Designing an antibody against a Romboutsia protein

The target is a putative Se/S carrier protein-like domain-containing protein from Romboutsia.

Target sequence, possibly a single domain: MNEMYIVSFNSTHHAIRLDKLLGEASVRATTLPTPREITASCGISIRFLYEDIEKVKAILAENNIEYKGIYKIIRLENGTKEVENIG

Starting antibody Fv, with heavy (HC) and light (LC) chains each numbered sequentially: VH: EVQLVESGGGLVKPGGSLRLSCAASGFTVDDYKFHWVRQTPEKRLEWVATILYGDSNAYFPDSVKGRFTISRDNAKNSLYLQMNSLRAEDTAVYYCARVALYADGGQVQLDVVWGQGTTVTVSS VL: DIVMTQTPLSLSVTPGQPASISCKSSQRVDIFDDYHFLNWYLQKPGQSPQLLIYYGSNRASGVPDRFSGSGSGTDFTLKISRVEAEDVGVYYCMQNLHYPRTFGGGTKVEIK

In silico complex, binder last:
């Protein structure tokens, strides 16, 4: 089963702010363009491991960081993708 | 103008130490992630260090882990690569690089800024 | 470690003719076949490397459209539709998904 967890942003500024705070907290993160399944427009997302989801949520809340959403993306066995907004 | 300038290279004997500096201008080092990449005499490129946000968030390949450390000094707007227990295979030109992904202006762009490099020679 | 294999090791090209460089990774360097964490760099004589292509196929700012990247998974190609004198140098692919980050061995491009 293939799945990915991301926080998506409409602004580079807010994405950088989260990325910086995650780095300071030693949370592994990968920056990537927001998947087209989430938005047709330009955006930045930060991929994190599911085991860190509560830390990511806490950092977002504690710092009042603006973001588009937190998403789970699943690649099904038939190659199609499902997107779930999880926060 | 955005620039990175490496310094601190030189000739050192095996087992010795050097500290490389990467001085930034035109931007604040605290706002970015950085890499050190070295180029061997055979012209191969090797990744040797990454510093993410926060000084404790650094990564190294096994070939240098435990011998190299990376840090940033926001007051001097600089990065440092401390190289200890140097070996002949560490002989290379060392580059620092800033990498950033932007979503401004309706496009996603990857921006990579390299310094000019500083030469380290490890020889008996 | 992910091995990045470039072929050929060198090219000698008549000006105005196309060139093609292959890069194969020992493991996949993508997320969901979507994001290929594969960059191409050019190092011109006496210069630092410069980014040409990122995410497999996107041209970096200021890179002419005669450069194109393609491929997926483990197989990637850089093409130069019409080689010019300023394109001389060593081309490197690099994967940036897995630690340690790894480069290909380089492809030297010269004008014949």

Every structure and outcome here is a computer prediction, and none comes from the bench.

Q: HC K33 forms a salt bridge with target D19, and HC L101 nestles against target T31, L32, P33 and I44. What does HC K33S+L101Q do?

A: It scores far below the starting design, which remains the running best. No reliable placement emerges. Losing both a charge pair and a hydrophobic contact probably costs too much, though their shares cannot be separated.

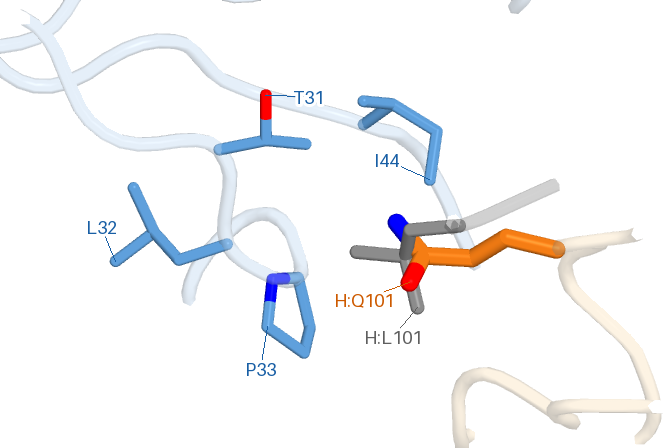
HC L101Q beside target T31, L32, P33 and I44, with the old side chain gray, the new one orange and target residues blue. These views use one predicted model apiece and draw its polar contacts as dashes; the text counts only contacts that most of the models share.

Q: In CDR-H3, HC D104 hydrogen-bonds to target T12, while HC Q107 grazes target C42. How does HC D104G+Q107P fare?

A: The variant scores below the running best. The hydrogen bond is gone, and both new residues only skim the target. Flexible glycine and rigid proline may also disturb the loop's shape.

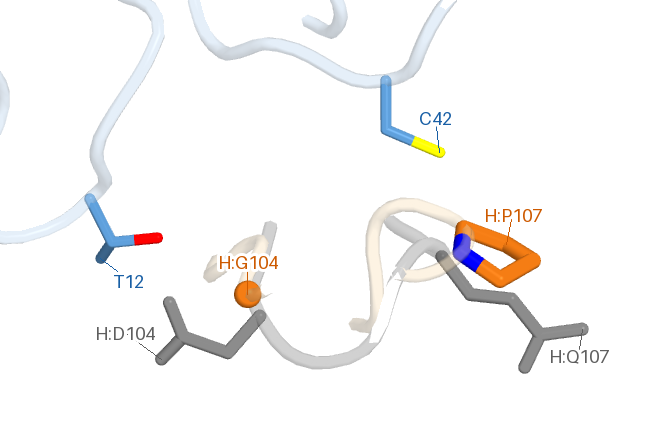
HC D104G+Q107P near target T12 and C42.

Q: What about HC D104E+V108T, changing that same aspartate and a valine resting on target P33?

A: It scores level with the running best and is not kept. HC E104 finds no lasting partner, while HC T108 retains target P33 and hydrogen-bonds to the backbone of target G43. One bond may offset the other, or neither may matter much.

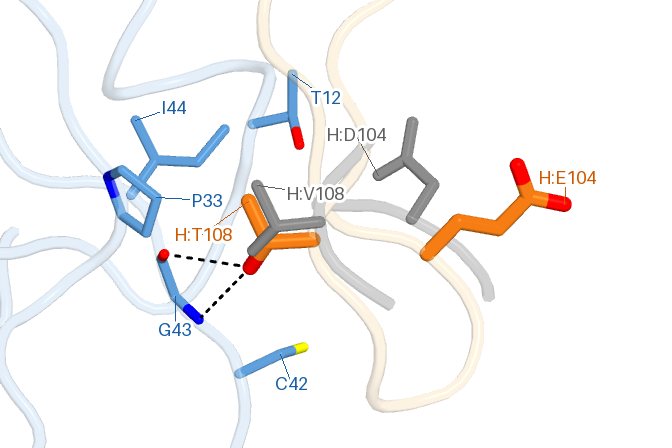
HC D104E+V108T with target T12, P33 and G43.

Q: HC Y53 lies against target D19 and K20, and HC Y102 brushes target T12 and I44. Where does HC Y53E+Y102Q land?

A: Below the running best. HC Q102 keeps the same faint contacts. HC E53 still meets target K20 but brings a negative charge close to target D19, so repulsion is a plausible cause.

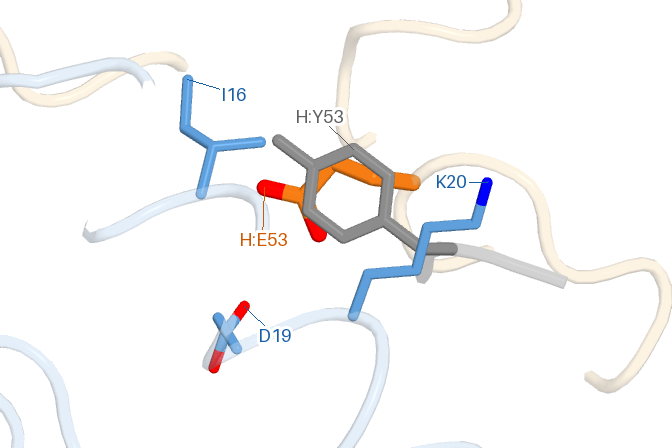
HC Y53E by target I16, D19 and K20, with the old binder overlaid on the new pose.

Q: HC D30 pairs with target K20, HC L101 sits on the patch around target L32, and LC D34 pairs with target K81 near target E37. What follows from HC D30T+L101N + LC D34E?

A: This scores below the running best. LC E34 behaves as before, but HC T30 loses the salt bridge and HC N101 holds only target T31. A polar amide probably suits this largely hydrophobic patch poorly, as the earlier glutamine also suggests.

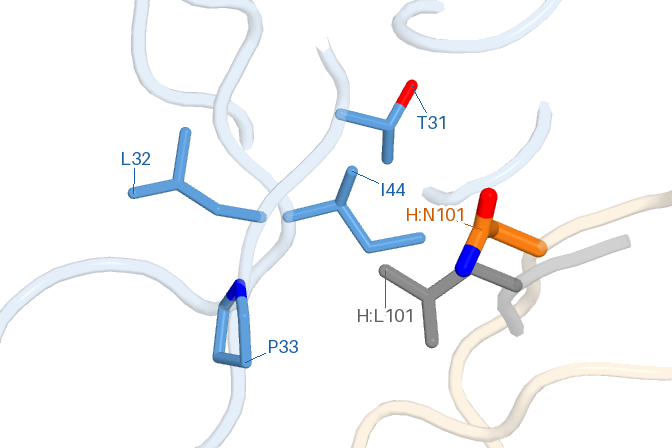
HC L101N against target T31, L32, P33 and I44.

Q: HC D31 also pairs with target K20, HC Y59 skims target R28, and LC F32 spreads across target N2, E3, M4, I73, R75 and K81. How about HC D31Y+Y59E + LC F32T?

A: The combination scores below the running best. Target K20 loses its salt bridges to HC positions 30 and 31, and the small LC T32 no longer covers target E3, M4, I73 or K81. Either loss could outweigh its new backbone bond with target M1.

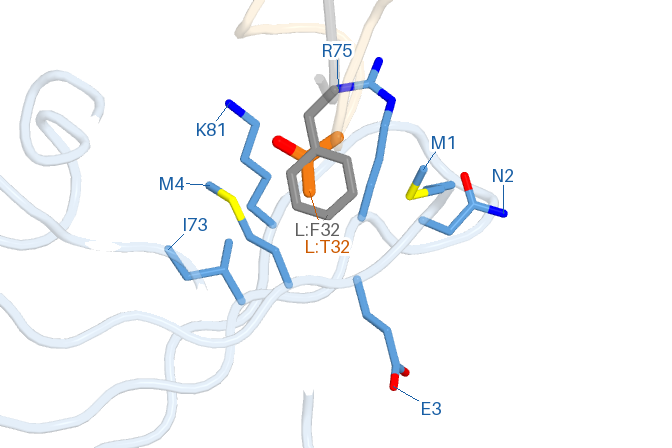
LC F32T among target M1, N2, M4, I73 and R75.

Q: In CDR-H2, HC L52 has no lasting contact, and HC G54 just reaches target E24. What happens with HC L52K+G54V?

A: It scores above the running best and takes its place. HC V54 settles against target E24, while HC K52 only grazes target A29. Nearby, HC D31 gains target I16 and HC Y53 hydrogen-bonds to target D19, although HC D30 loses its salt bridge. The pair seems to improve the fit along the target helix.

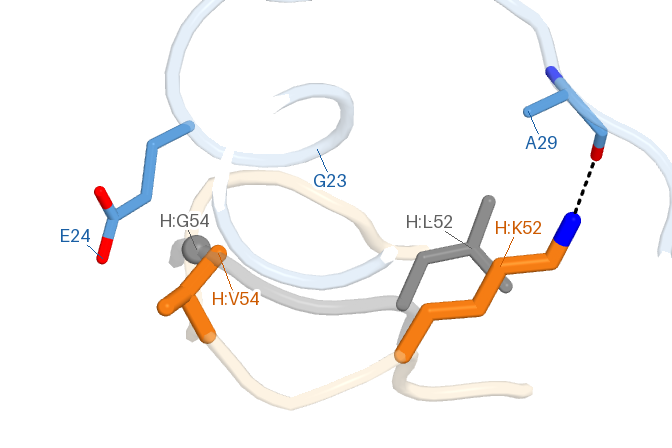
HC L52K+G54V near target G23, E24 and A29.

Q: HC Y102 lightly touches target T12 and I44, LC F32 covers the strands around target M4 and I73, and LC F37 leans on target T30. What of HC Y102N + LC F32M+F37M?

A: This variant scores above the running best, and all three swaps carry forward. LC M32 keeps target M4, I73 and the backbone bond to target R75, and adds target I74. LC M37 and LC I31 now meet target L32, while HC N102 stays peripheral. Flexible methionines may follow these hydrophobic surfaces more closely, but no swap is tested alone.

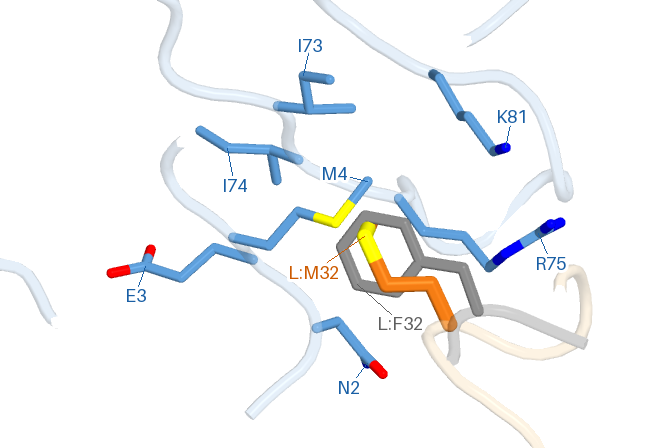
LC F32M with target M4, I73, I74 and R75.

Q: HC A103 touches target G43 and I44 and makes a backbone hydrogen bond to target T12; LC D34 pairs with target K81. How does HC A103L + LC D34E compare?

A: It scores about the same, so the running best stands. HC L103 extends to target S11 and C42, but the loop's hydrogen bonds to target T12 disappear. LC E34 keeps its salt bridge while nearing the acidic target E37. Gains and losses appear to cancel.

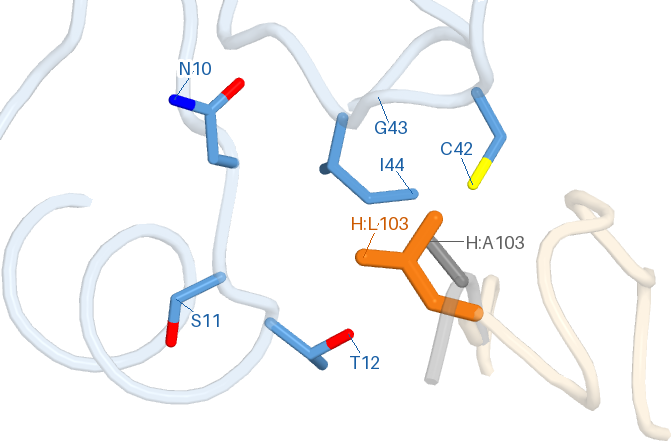
HC A103L beside target S11, T12, C42, G43 and I44.

Q: HC K33 pairs with target D19, HC N57 skims target G23, and LC N96 has no regular target partner. What comes of HC K33Y+N57D + LC N96D?

A: Scoring above the running best, it becomes the new one. HC Y33 and LC D96 make no lasting target contact, HC D57 rests on target G23, and HC K52 takes over the salt bridge to target D19. That handover probably makes the old lysine dispensable, though the source of the gain is unclear.

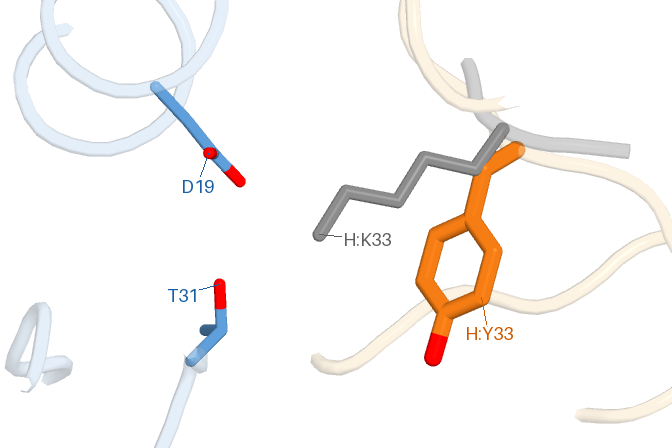
HC K33Y near target D19 and T31.

Q: HC D104 hydrogen-bonds to target T12. LC Y35 touches target M4, L32 and P33, bonding to that proline's backbone. What if we make HC D104L + LC Y35L?

A: The variant scores on a par with the running best and is set aside. HC L104 leaves the target, and LC L35 keeps target L32 and P33 without the hydrogen bond. Neither residue's polar contacts seem essential, although new packing by HC V54 and LC I31 may compensate.

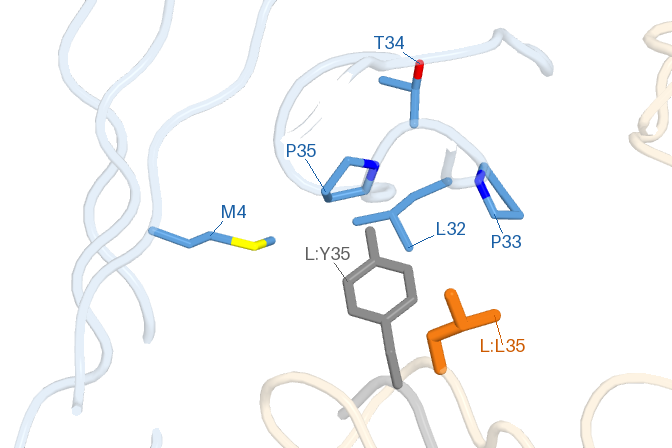
LC Y35L with target M4, L32 and P33.

Q: HC Y53 covers target I16, D19 and K20, HC D57 meets target G23, and LC M32 spans the strands from target M4 to R75. How does HC Y53F+D57W + LC M32R do?

A: It scores far below the running best. HC F53 loses target I16, HC W57 lies on target S26 and R28 instead, and LC R32 abandons target I73 and I74. A charge on that hydrophobic surface is a likely penalty, and the bulky tryptophan may add to it.

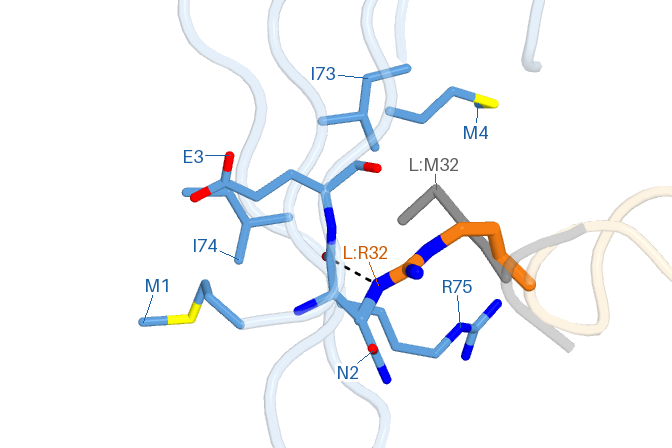
LC M32R among target N2, E3, M4, I73, I74 and R75.

Q: HC V54 now only brushes target G23 and E24, while LC D33 forms a salt bridge with target R75. What does HC V54I + LC D33N bring?

A: Little change: it scores even with the running best, which stays. HC I54 presses on target E24, and LC N33 loses the salt bridge. Either the effects balance or that charge pair contributes little.

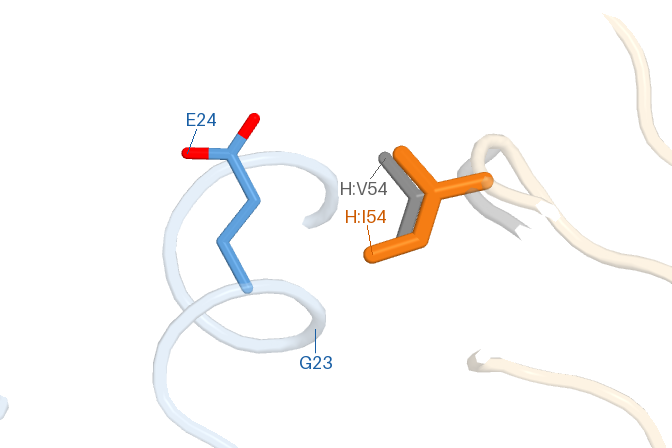
HC V54I beside target G23 and E24.

Q: In CDR-L1, LC M32 covers the target strands, LC D34 pairs with target K81, and LC Y35 meets target M4, L32 and P33. Where does LC M32F+D34G+Y35L come out?

A: It scores below the running best. LC F32 still makes broad contact, but LC G34 has no salt bridge, and LC L35 and LC M37 both miss target L32. Since the leucine is tolerated in an earlier variant, suspicion falls on the other swaps or the combination.

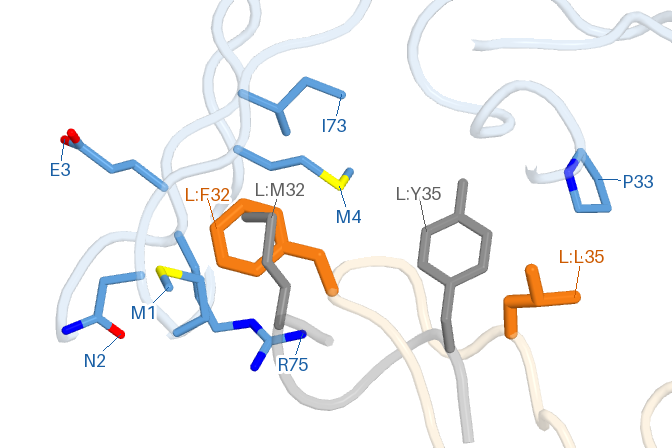
LC M32F+Y35L with target M4, P33, I73 and R75.

Q: HC Y53 lies along target I16, D19 and K20, and HC G106 just reaches target C42. What is the result of HC Y53L+G106M?

A: The pair scores above the running best and is carried forward. HC L53 keeps the same partners, and HC M106 remains marginal. HC Y33 now meets target D19, which loses its salt bridge to HC K52, and HC V54 gains target K20 and G23. Perhaps the smaller leucine lets its neighbours approach the helix.

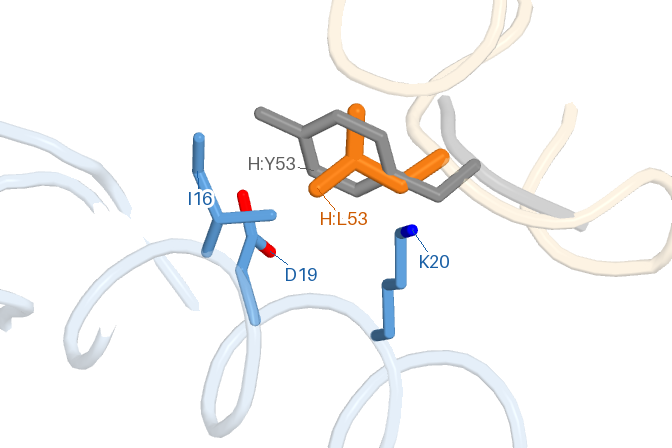
HC Y53L against target I16, D19 and K20.

Q: HC K52 now hydrogen-bonds to the backbone of target A29, and LC D33 only grazes target R75. What about HC K52I + LC D33Q?

A: This one scores far below the running best. LC Q33 lies against target R75, but HC I52 cannot make the lysine's hydrogen bond, and its neighbours lose contacts with target I16 and K20. The lysine may hold CDR-H2 in position, though its swap is not isolated.

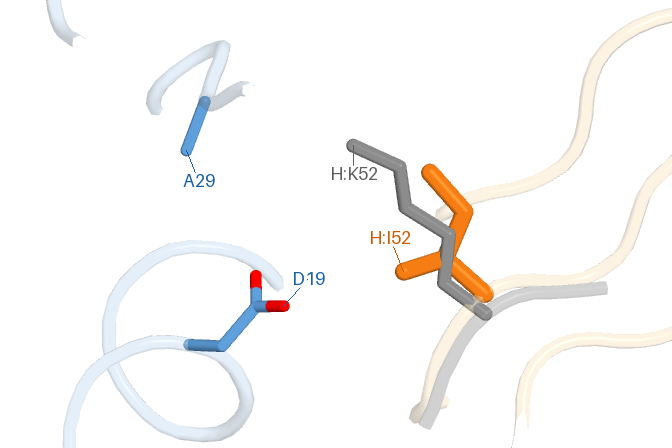
HC K52I near target D19 and A29.

Q: HC D31 touches target I16 and pairs with target K20, HC V108 meets target P33, C42 and I44, and LC D34 pairs with target K81. How does HC D31W+V108M + LC D34Q turn out?

A: It scores below the running best. HC W31 keeps only target I16, and HC M108 only target P33. LC Q34 hydrogen-bonds to target E37 and K81, and HC D104 bonds to target T12 again, but these gains apparently fail to repay the lost salt bridges and packing.

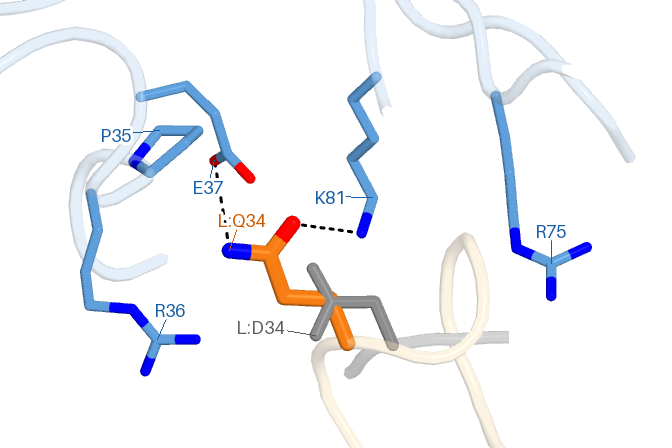
LC D34Q with target E37, R75 and K81.

Q: HC D30 skims target K20, HC Y33 hydrogen-bonds to target D19, and LC Y35 rests on target L32 and P33. What happens with HC D30K+Y33H + LC Y35R?

A: The variant scores far below the running best, with no dependable complex to inspect. Lysine near target K20 and arginine on a hydrophobic patch are both plausible culprits, but there are no contacts to check this against.

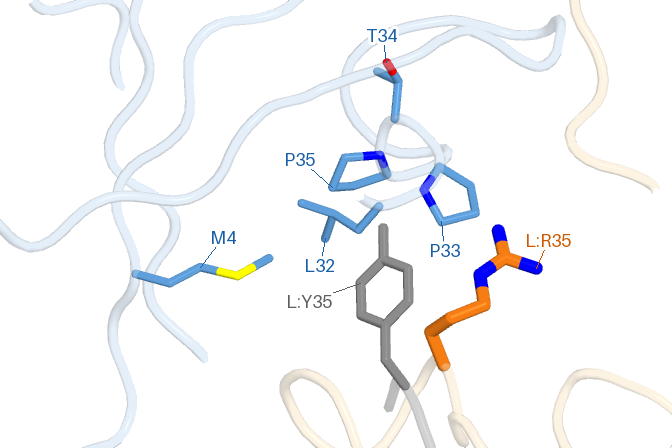
LC Y35R beside target M4, L32 and P33.

The overall best design carries HC K33Y+L52K+Y53L+G54V+N57D+Y102N+G106M and LC F32M+F37M+N96D. It scores far above the start, and its interface is predicted with confidence.

Final sequence: VH: EVQLVESGGGLVKPGGSLRLSCAASGFTVDDYYFHWVRQTPEKRLEWVATIKLVDSDAYFPDSVKGRFTISRDNAKNSLYLQMNSLRAEDTAVYYCARVALNADGMQVQLDVVWGQGTTVTVSS VL: DIVMTQTPLSLSVTPGQPASISCKSSQRVDIMDDYHMLNWYLQKPGQSPQLLIYYGSNRASGVPDRFSGSGSGTDFTLKISRVEAEDVGVYYCMQDLHYPRTFGGGTKVEIK

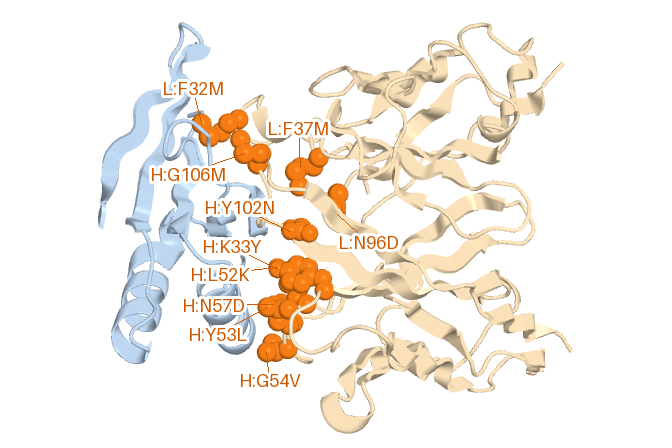
The final complex, with the target pale blue, the binder pale orange and side chains that differ from the start as orange spheres.

So what does this target want? Because swaps always come in groups, each preference is an inference. Along the target helix, the predictions favor an acid at HC 31 facing target K20, and aliphatic side chains at HC 53 and 54 covering target I16 to E24. They also favor hydrogen-bond donors nearby: HC Y33 for target D19, and HC K52 for the backbone of target A29.

Around target L32, P33 and I44, they favor hydrophobic cover from HC L101, A103 and V108, and from LC I31, Y35, M37 and Y55. On the target strands, they favor methionine at LC 32 against target M4, I73 and I74, with an acid at LC 34 for target K81. HC 104 looks more forgiving.

The predictions argue against polar residues at HC 101, an acid at HC 53, threonine or arginine at LC 32, and arginine at LC 35. They also discourage giving up the lysine at HC 52 or the acids at HC 31 and LC 34.